# Tuning a minibinder against a MarR family regulator

The target is a bacterial MarR family EPS-associated transcriptional regulator, or possibly one domain of it.

Target sequence: MEFSEKSFQILDALDRQEIFSQRQLAEHSGVSRSQVNYLLKRLFKKGLVKIKNFQNSPNKRAYLYLLTPKGAEAKSRLAVKFVRAKLEEYEGLRTVLAERLAAIEKKGHFRFIFVGPGNVKELMDSVVKERSLKLILAGHCKNLNDLKEINPESFDVALIFDDQPEGVNEIGESLRLPGNKILPLW

Starting binder: MNPFLRRLRAAARQSKTVDEFMDKLFEIATNEELADIFDGMSDDEFDEFNDITEDVVDEYGNQ

Folding the sequences together gives this model.
Amino acid sequence: MEFSEKSFQILDALDRQEIFSQRQLAEHSGVSRSQVNYLLKRLFKKGLVKIKNFQNSPNKRAYLYLLTPKGAEAKSRLAVKFVRAKLEEYEGLRTVLAERLAAIEKKGHFRFIFVGPGNVKELMDSVVKERSLKLILAGHCKNLNDLKEINPESFDVALIFDDQPEGVNEIGESLRLPGNKILPLW
Amino acid sequence: MNPFLRRLRAAARQSKTVDEFMDKLFEIATNEELADIFDGMSDDEFDEFNDITEDVVDEYGNQ
Repeated sequence: MEFSEKSFQILDALDRQEIFSQRQLAEHSGVSRSQVNYLLKRLFKKGLVKIKNFQNSPNKRAYLYLLTPKGAEAKSRLAVKFVRAKLEEYEGLRTVLAERLAAIEKKGHFRFIFVGPGNVKELMDSVVKERSLKLILAGHCKNLNDLKEINPESFDVALIFDDQPEGVNEIGESLRLPGNKILPLW
Repeated sequence: MNPFLRRLRAAARQSKTVDEFMDKLFEIATNEELADIFDGMSDDEFDEFNDITEDVVDEYGNQ
């Protein structure tokens, strides 16, 4: 995880929330307690964060950490970088998927069954269209066991999005499928 | 022994409210001085700073 990404997450949490401790900052930013400790010291050094001065506040709620005007400016600049980095990660994922699907097509597998959630199916459909692949979705199962209801001769490959690989082996054996006909999507 | 943390613990023991504690904290150091002090702290020392301040907020923070 990049330093600028974690710094943005910390500054964003401070901007959105009343933070009294490193523990709360870690919870609200999603950055580990040890990394919060390290980064917060650096953000203080850069003048991006300061300690609350109650003498200048009509509200007596105790905020320990405040974003300075310089910190708010830095957060705004880092926001664009953060979003760009996430979009680049997403495009990297689409590229890996496209290469995977193209390799399947090159082996002569065109009719596929997808097993997994609808949002991943939509991602696959988007990639197939974008890259002009000849793959055809022959069926969609949300659950691995639903594959048992599909005629094995109706598809060339089943592509599985599942974090439990032992279930994939069991289904493949149950359906008497060759090992290369039921594959993880990634 | 960190002299800042010693003074901070004394301030915490002497304070009955978060406002009183924060007044004493800023008698010890300005925000600019605190940034330099924190930069010089080990991770354990900075954790102690947070523990001391969190204890005060937990004890008196709804006053």

Every structure and effect on binding below is a prediction model's presumably reasonable guess, and none has been measured.

## The contact faces of helices 3 and 4

The first mutant is E54->A, in helix 4 of the binder, where the glutamate rests against the target's S21 and forms a salt bridge with its R23. It ranks about the same as the starting design, which is kept. The alanine only grazes target S21, while elsewhere binder N31 gains packing with target I51 and binder D23 loses a hydrogen bond to target Q55. The salt bridge appears to contribute little here.

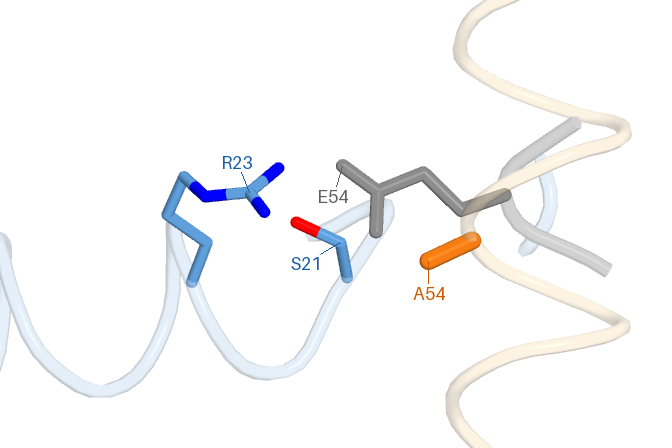
E54->A beside target S21 and R23, with the old side chain in gray, the new one in orange and the target's residues in blue. Only one of the repeated predictions is pictured each time, with dashes for its possible hydrogen bonds; the text counts only contacts that most of the models share.

In helix 3, A35->I enlarges an alanine that sits against the target's F44. The calculation strongly disfavors it. No reliable binding arrangement emerges, perhaps because a branched side chain cannot fit where the helix comes so close to the aromatic ring.

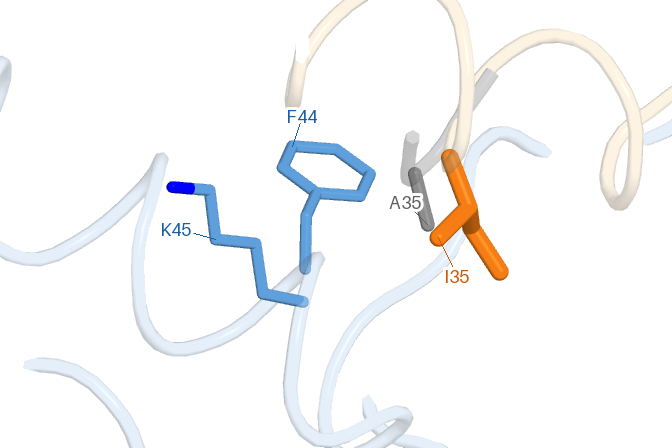
A35->I, with target F44 and K45.

A35->M offers the same target F44 a longer, flexible side chain. This mutant ranks worse than the start, and its position on the target is also uncertain. Methionine may bend aside more easily than isoleucine, softening the penalty, but both results suggest there is little spare room.

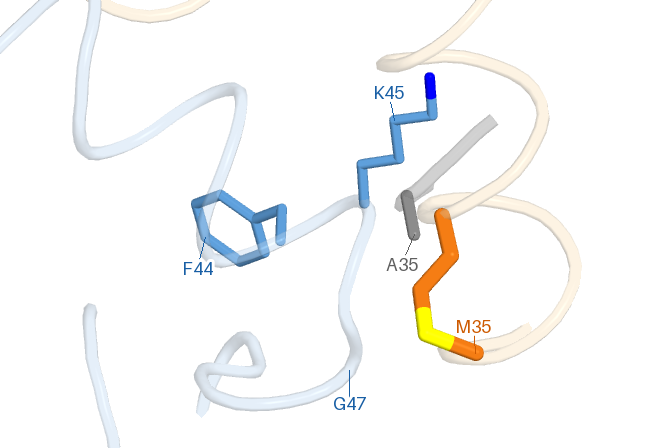
A35->M near target F44, K45 and G47.

The next mutant combines N50->L, T53->I and E54->N along helix 4. Binder N50 contacts target Q22 and hydrogen bonds to target Y65, binder T53 leans on target L64, and binder E54 meets target S21 and R23. The combination is inferior by the score and yields no dependable complex. Losing polar contacts may matter, though no single mutation can be blamed.

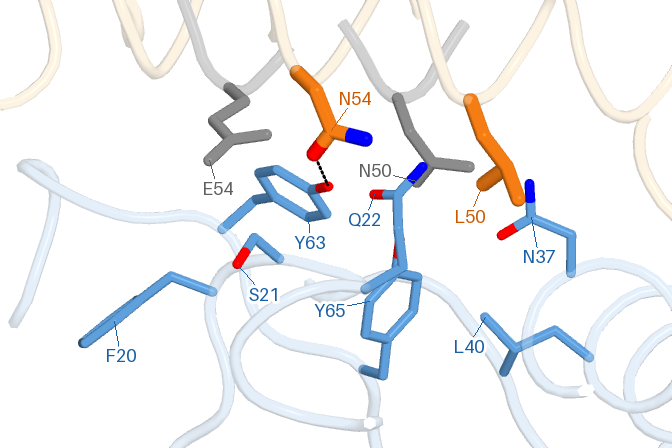
N50->L and E54->N, with target residues including S21, Q22 and Y65.

F46->H changes a helix 4 phenylalanine nestled among the target's Q22, N37, L40, K41 and F44. It ranks far worse, and the model cannot place the binder with confidence. Histidine is smaller and more polar, so it is probably a poor match for a surface built from leucine, phenylalanine and the carbon stems of polar side chains.

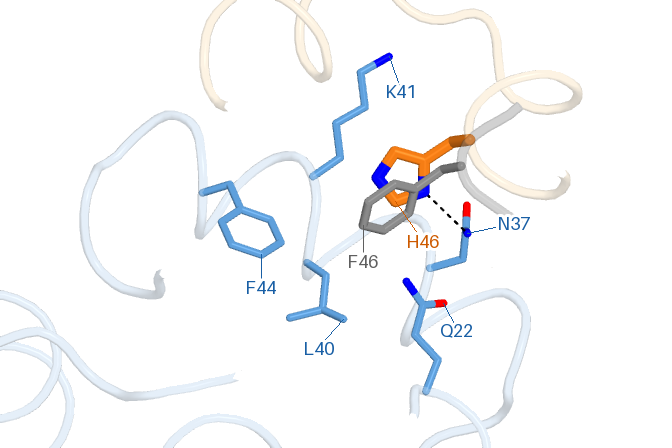
F46->H amid target Q22, N37, L40, K41 and F44.

Back in helix 3, N31->D alters an asparagine that touches target K50 and hydrogen bonds to the backbone of target I51. This mutation is heavily disfavored, leaving the docking unresolved. Asparagine can donate a hydrogen bond from its side chain, whereas charged aspartate can only accept one. The backbone contact plausibly needs that donor, even with a positive lysine nearby.

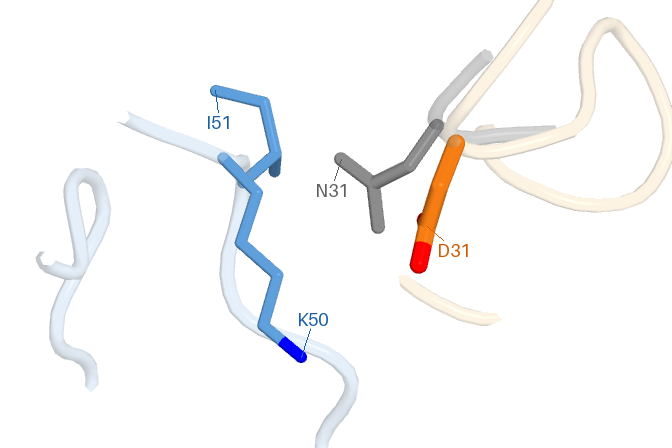
N31->D laid onto the earlier design's pose, beside target K50 and I51.

## Around the target's Y63 loop

T53->G removes the helix 4 side chain that lies against target L64. The mutant ranks better and becomes the best design so far. The glycine merely brushes target A62 and Y63, but the contacts of helix 2 shift: binder F21 now meets target Y63, and binder M22 meets target A62 and Y63. In exchange, binder V18 and M22 leave target F54, and binder F46 leaves target F44. Glycine usually destabilizes a helix, but here the space it frees may let the target's loop settle between helices 2 and 4.

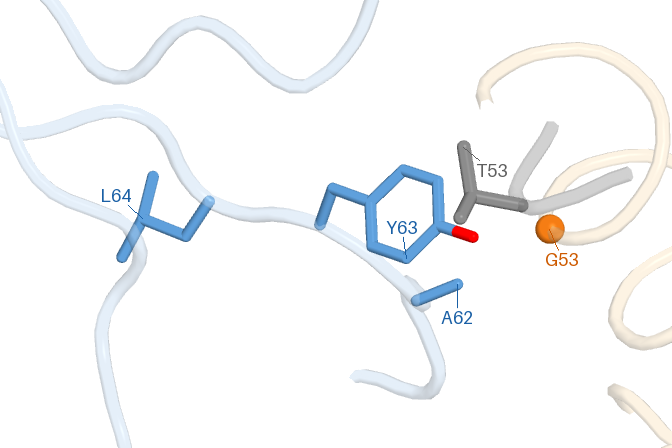
T53->G, with target A62, Y63 and L64.

With that glycine carried forward, I52->T changes its neighbor, an isoleucine in only glancing contact with target Y63. The result is far inferior by the score, with no trustworthy placement. So light a contact does not explain the drop. The isoleucine may instead support the binder's own fold.

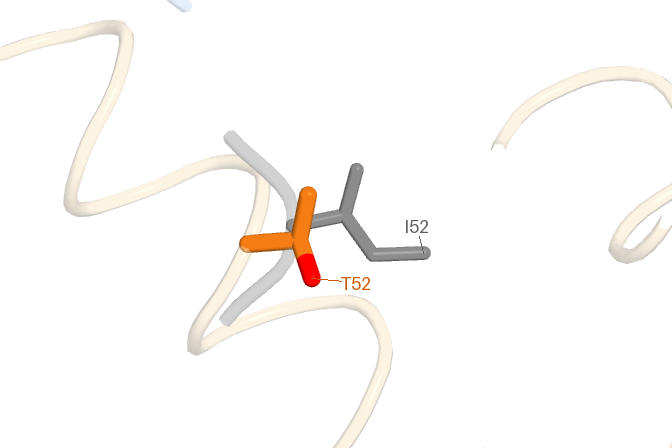
I52->T laid onto the earlier design's pose, with no target residue close enough to draw.

In helix 2, M22->Y puts an aromatic ring in place of the methionine touching target A62 and Y63. The calculation disfavors it. Yet the tyrosine keeps both contacts, reaches target F54 and hydrogen bonds to the backbone of target R61, A62 and Y63. These contacts do not account for the loss, though crowding or the cost of burying a hydroxyl might.

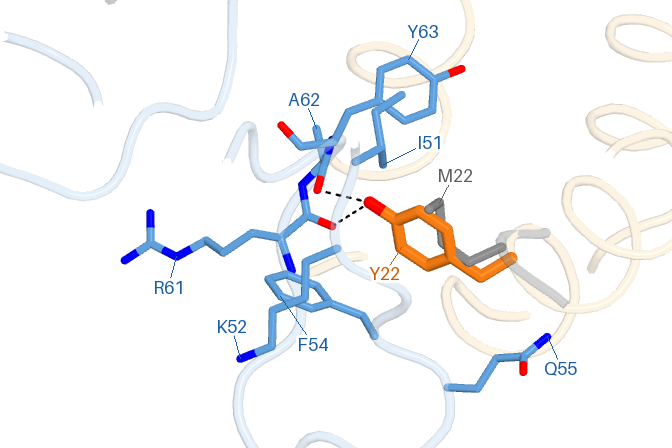
M22->Y, with target residues including F54, R61, A62 and Y63.

Next door, F21->V shrinks the phenylalanine that rests on target Y63. It ranks worse than the best design so far, and the predicted complex becomes unreliable. Valine is hydrophobic too, but probably too short to replace a contact between two rings.

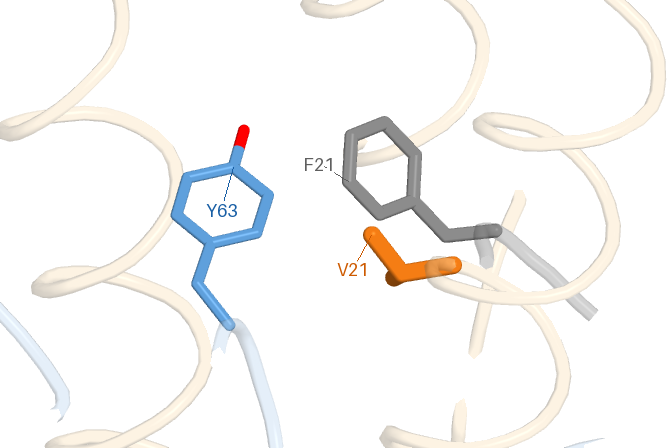
F21->V beside target Y63.

D23->P replaces the helix 2 aspartate that hydrogen bonds to target Q55. This mutant is favored by the calculation and is carried forward. The proline has no lasting contact with the target, but binder V18 picks up target K60 and R61, while binder V57 loses target A62. Since proline tends to bend or interrupt helices, the benefit may come indirectly from a repositioned helix 2.

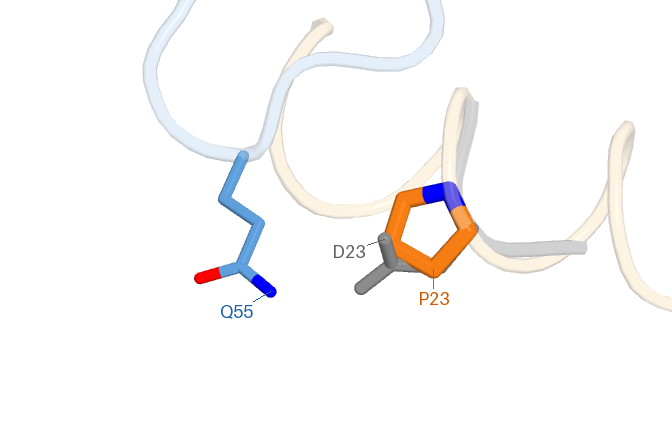
D23->P, with target Q55.

D19->V, P23->D and D43->P then arrive together. In helix 2, binder D19 hydrogen bonds to the backbone of target S57, and binder P23 has no regular partner. At the start of helix 4, binder D43 forms a salt bridge with target K41 and meets target N37 through both packing and a hydrogen bond from its own backbone. The trio is superior by the score and becomes the best design so far, returning position 23 to aspartate.

The new V19 skims target S57, P58 and N59, the restored D23 makes no consistent contact, and P43 keeps only the backbone bond to target N37. Binder N50 trades its hydrogen bond with target Y65 for one to the backbone of target Q22. Binder E54 gains a hydrogen bond to target S21, and binder V57 returns to target A62. Proline often suits the first turn of a helix and could steady helix 4, but its share of the gain cannot be separated out.

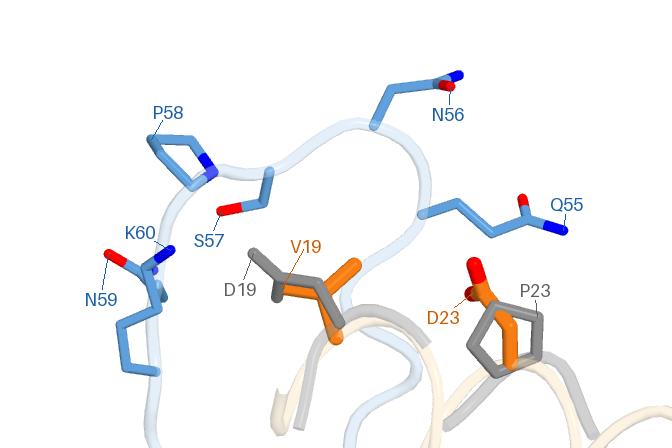
D19->V and P23->D along the target stretch from Q55 to K60.

## Helix 4 and its neighbors

E54->D shortens the side chain that hydrogen bonds to target S21 and pairs with target R23, while preserving its charge. It ranks worse. The aspartate scarcely reaches either partner, and the backbone of binder F46 loses a hydrogen bond to target Q22. Because alanine was tolerated here in the starting design, the missing salt bridge is an incomplete explanation. Aspartate's weaker tendency to form helices may also count.

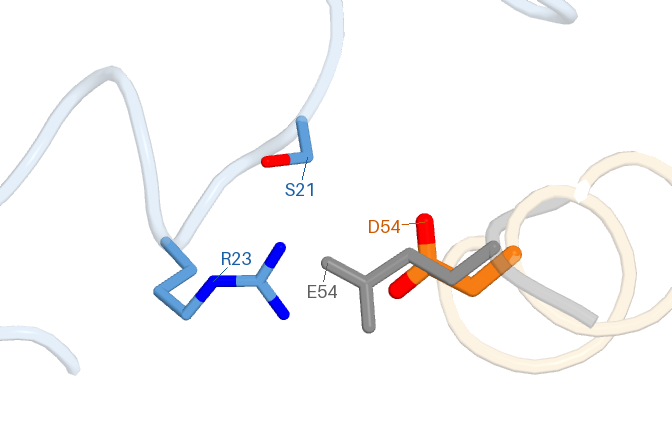
E54->D, with target S21 and R23.

S42->A removes a hydroxyl from the binder loop leading into helix 4, where the serine only just reaches target K41. The calculation strongly disfavors the change and gives no clear binding mode. Target contacts offer little explanation, but a serine just before a helix often caps it by bonding to exposed backbone amides, which alanine's side chain cannot do.

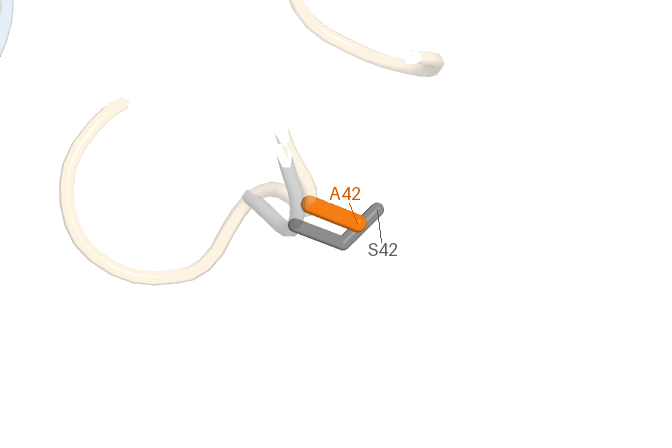
S42->A, with no target residue near enough to be shown.

Another mutant joins F21->Y, F26->W and E54->L. Beforehand, binder F21 touches target Y63, binder F26 lies across target I51, K52 and N53, and binder E54 engages target S21 and R23. Together they are inferior by the score.

The tyrosine contacts target A62 and Y63 and hydrogen bonds to the latter. The tryptophan keeps target I51 and hydrogen bonds to target N53, and the leucine sits against target S21 and R61. Elsewhere, binder M22, F46 and N50 gain contacts with target N53, F44 and Y65, respectively. However, binder L25 and G53 lose contacts with target Y63, and binder N50 loses its bond to the target's Q22 backbone. The larger rings may disturb the fit, although the three effects remain entangled.

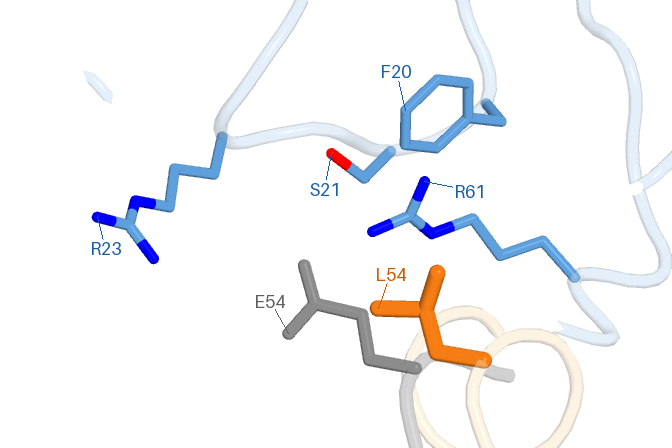
E54->L, with target F20, S21, R23 and R61.

F46->S strips away the ring that now lies among target Q22, N37, L40 and K41. This mutant ranks far worse, and no credible complex is predicted. As with histidine, the likely problem is that a smaller, more polar residue leaves this patch poorly filled.

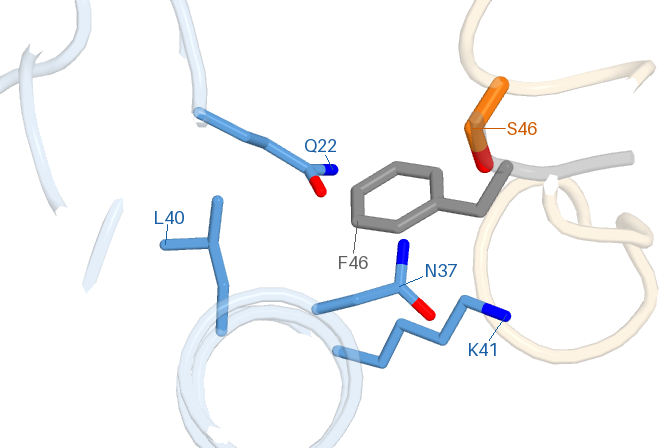
F46->S amid target Q22, N37, L40 and K41.

M22->D, N50->T and I52->L span helices 2 and 4. The methionine contacts target A62 and Y63, the asparagine bonds to the backbone of target Q22, and the isoleucine grazes target Y63. The set is far inferior by the score, with the binder's placement in doubt. A charge in a nonpolar contact or a lost hydrogen bond could each contribute, but this mutant cannot distinguish the causes.

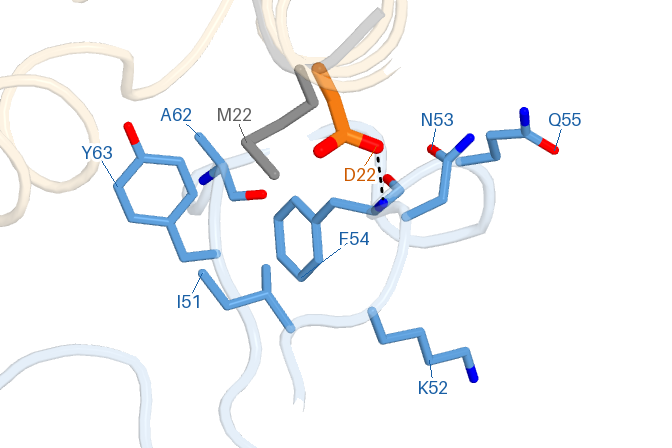
M22->D, with target residues including I51, F54, A62 and Y63.

On its own, N50->L swaps the amide that touches target Q22 and bonds to its backbone for a hydrocarbon of similar size. It is strongly disfavored by the calculation, which finds no convincing bound arrangement. Leucine's side chain cannot hydrogen bond, and a need for the amide would also fit both combinations that replaced this asparagine.

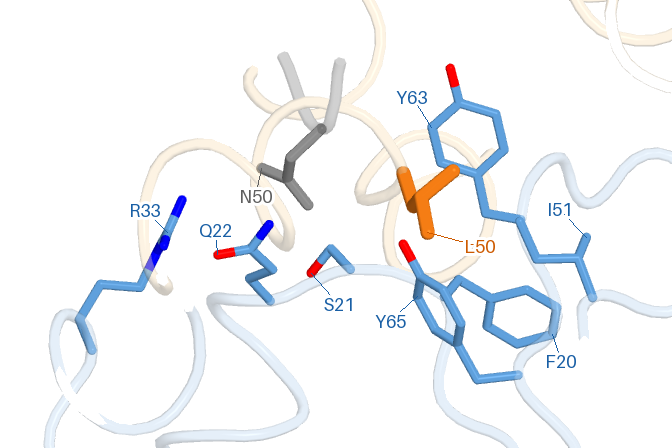
N50->L laid onto the earlier design's pose, with target residues including Q22, Y63 and Y65.

## The whole interface

The best design overall carries D19->V, D43->P and T53->G. It ranks far better than the start, and its interface is predicted with confidence.

Final binder: MNPFLRRLRAAARQSKTVVEFMDKLFEIATNEELADIFDGMSPDEFDEFNDIGEDVVDEYGNQ

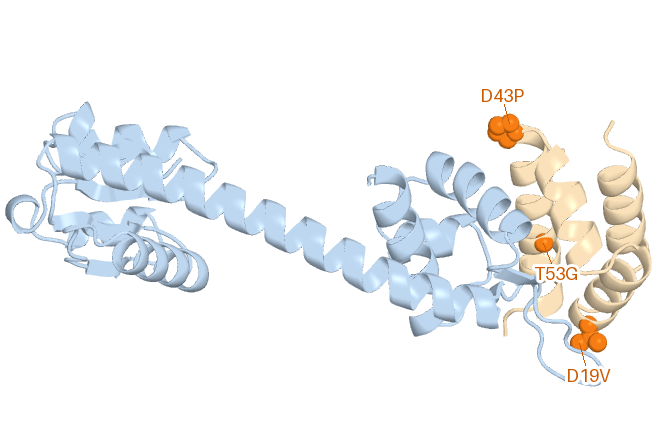
The final complex, with the target in pale blue, the binder in pale orange and the side chains that differ from the start as orange spheres.

The predictions favor a binder with a large nonpolar ring at position 46, set among target Q22, N37, L40 and K41. They also favor phenylalanine at 21 and methionine at 22 against the target's Y63 loop. Binder F26, F38 and F49 cover target I51 in the model, though none is tested alone. Small residues are preferred in two places: alanine at 35, facing target F44, and glycine at 53, whose backbone bonds to target Y63.

Among polar contacts, the calculation favors asparagines at binder positions 31 and 50, which bond to the target's backbone at I51 and Q22. Salt bridges seem more negotiable, since the one at binder position 43 is absent from the best design and the one at 54 is dispensable in the starting design.

For predicted binding, the changes to avoid are bulk at binder position 35, smaller polar residues at 46, aspartate at 31 or 54, and leucine at 50. The predictions also favor keeping binder S42 and I52, which hardly meet the target but may hold the binder in shape.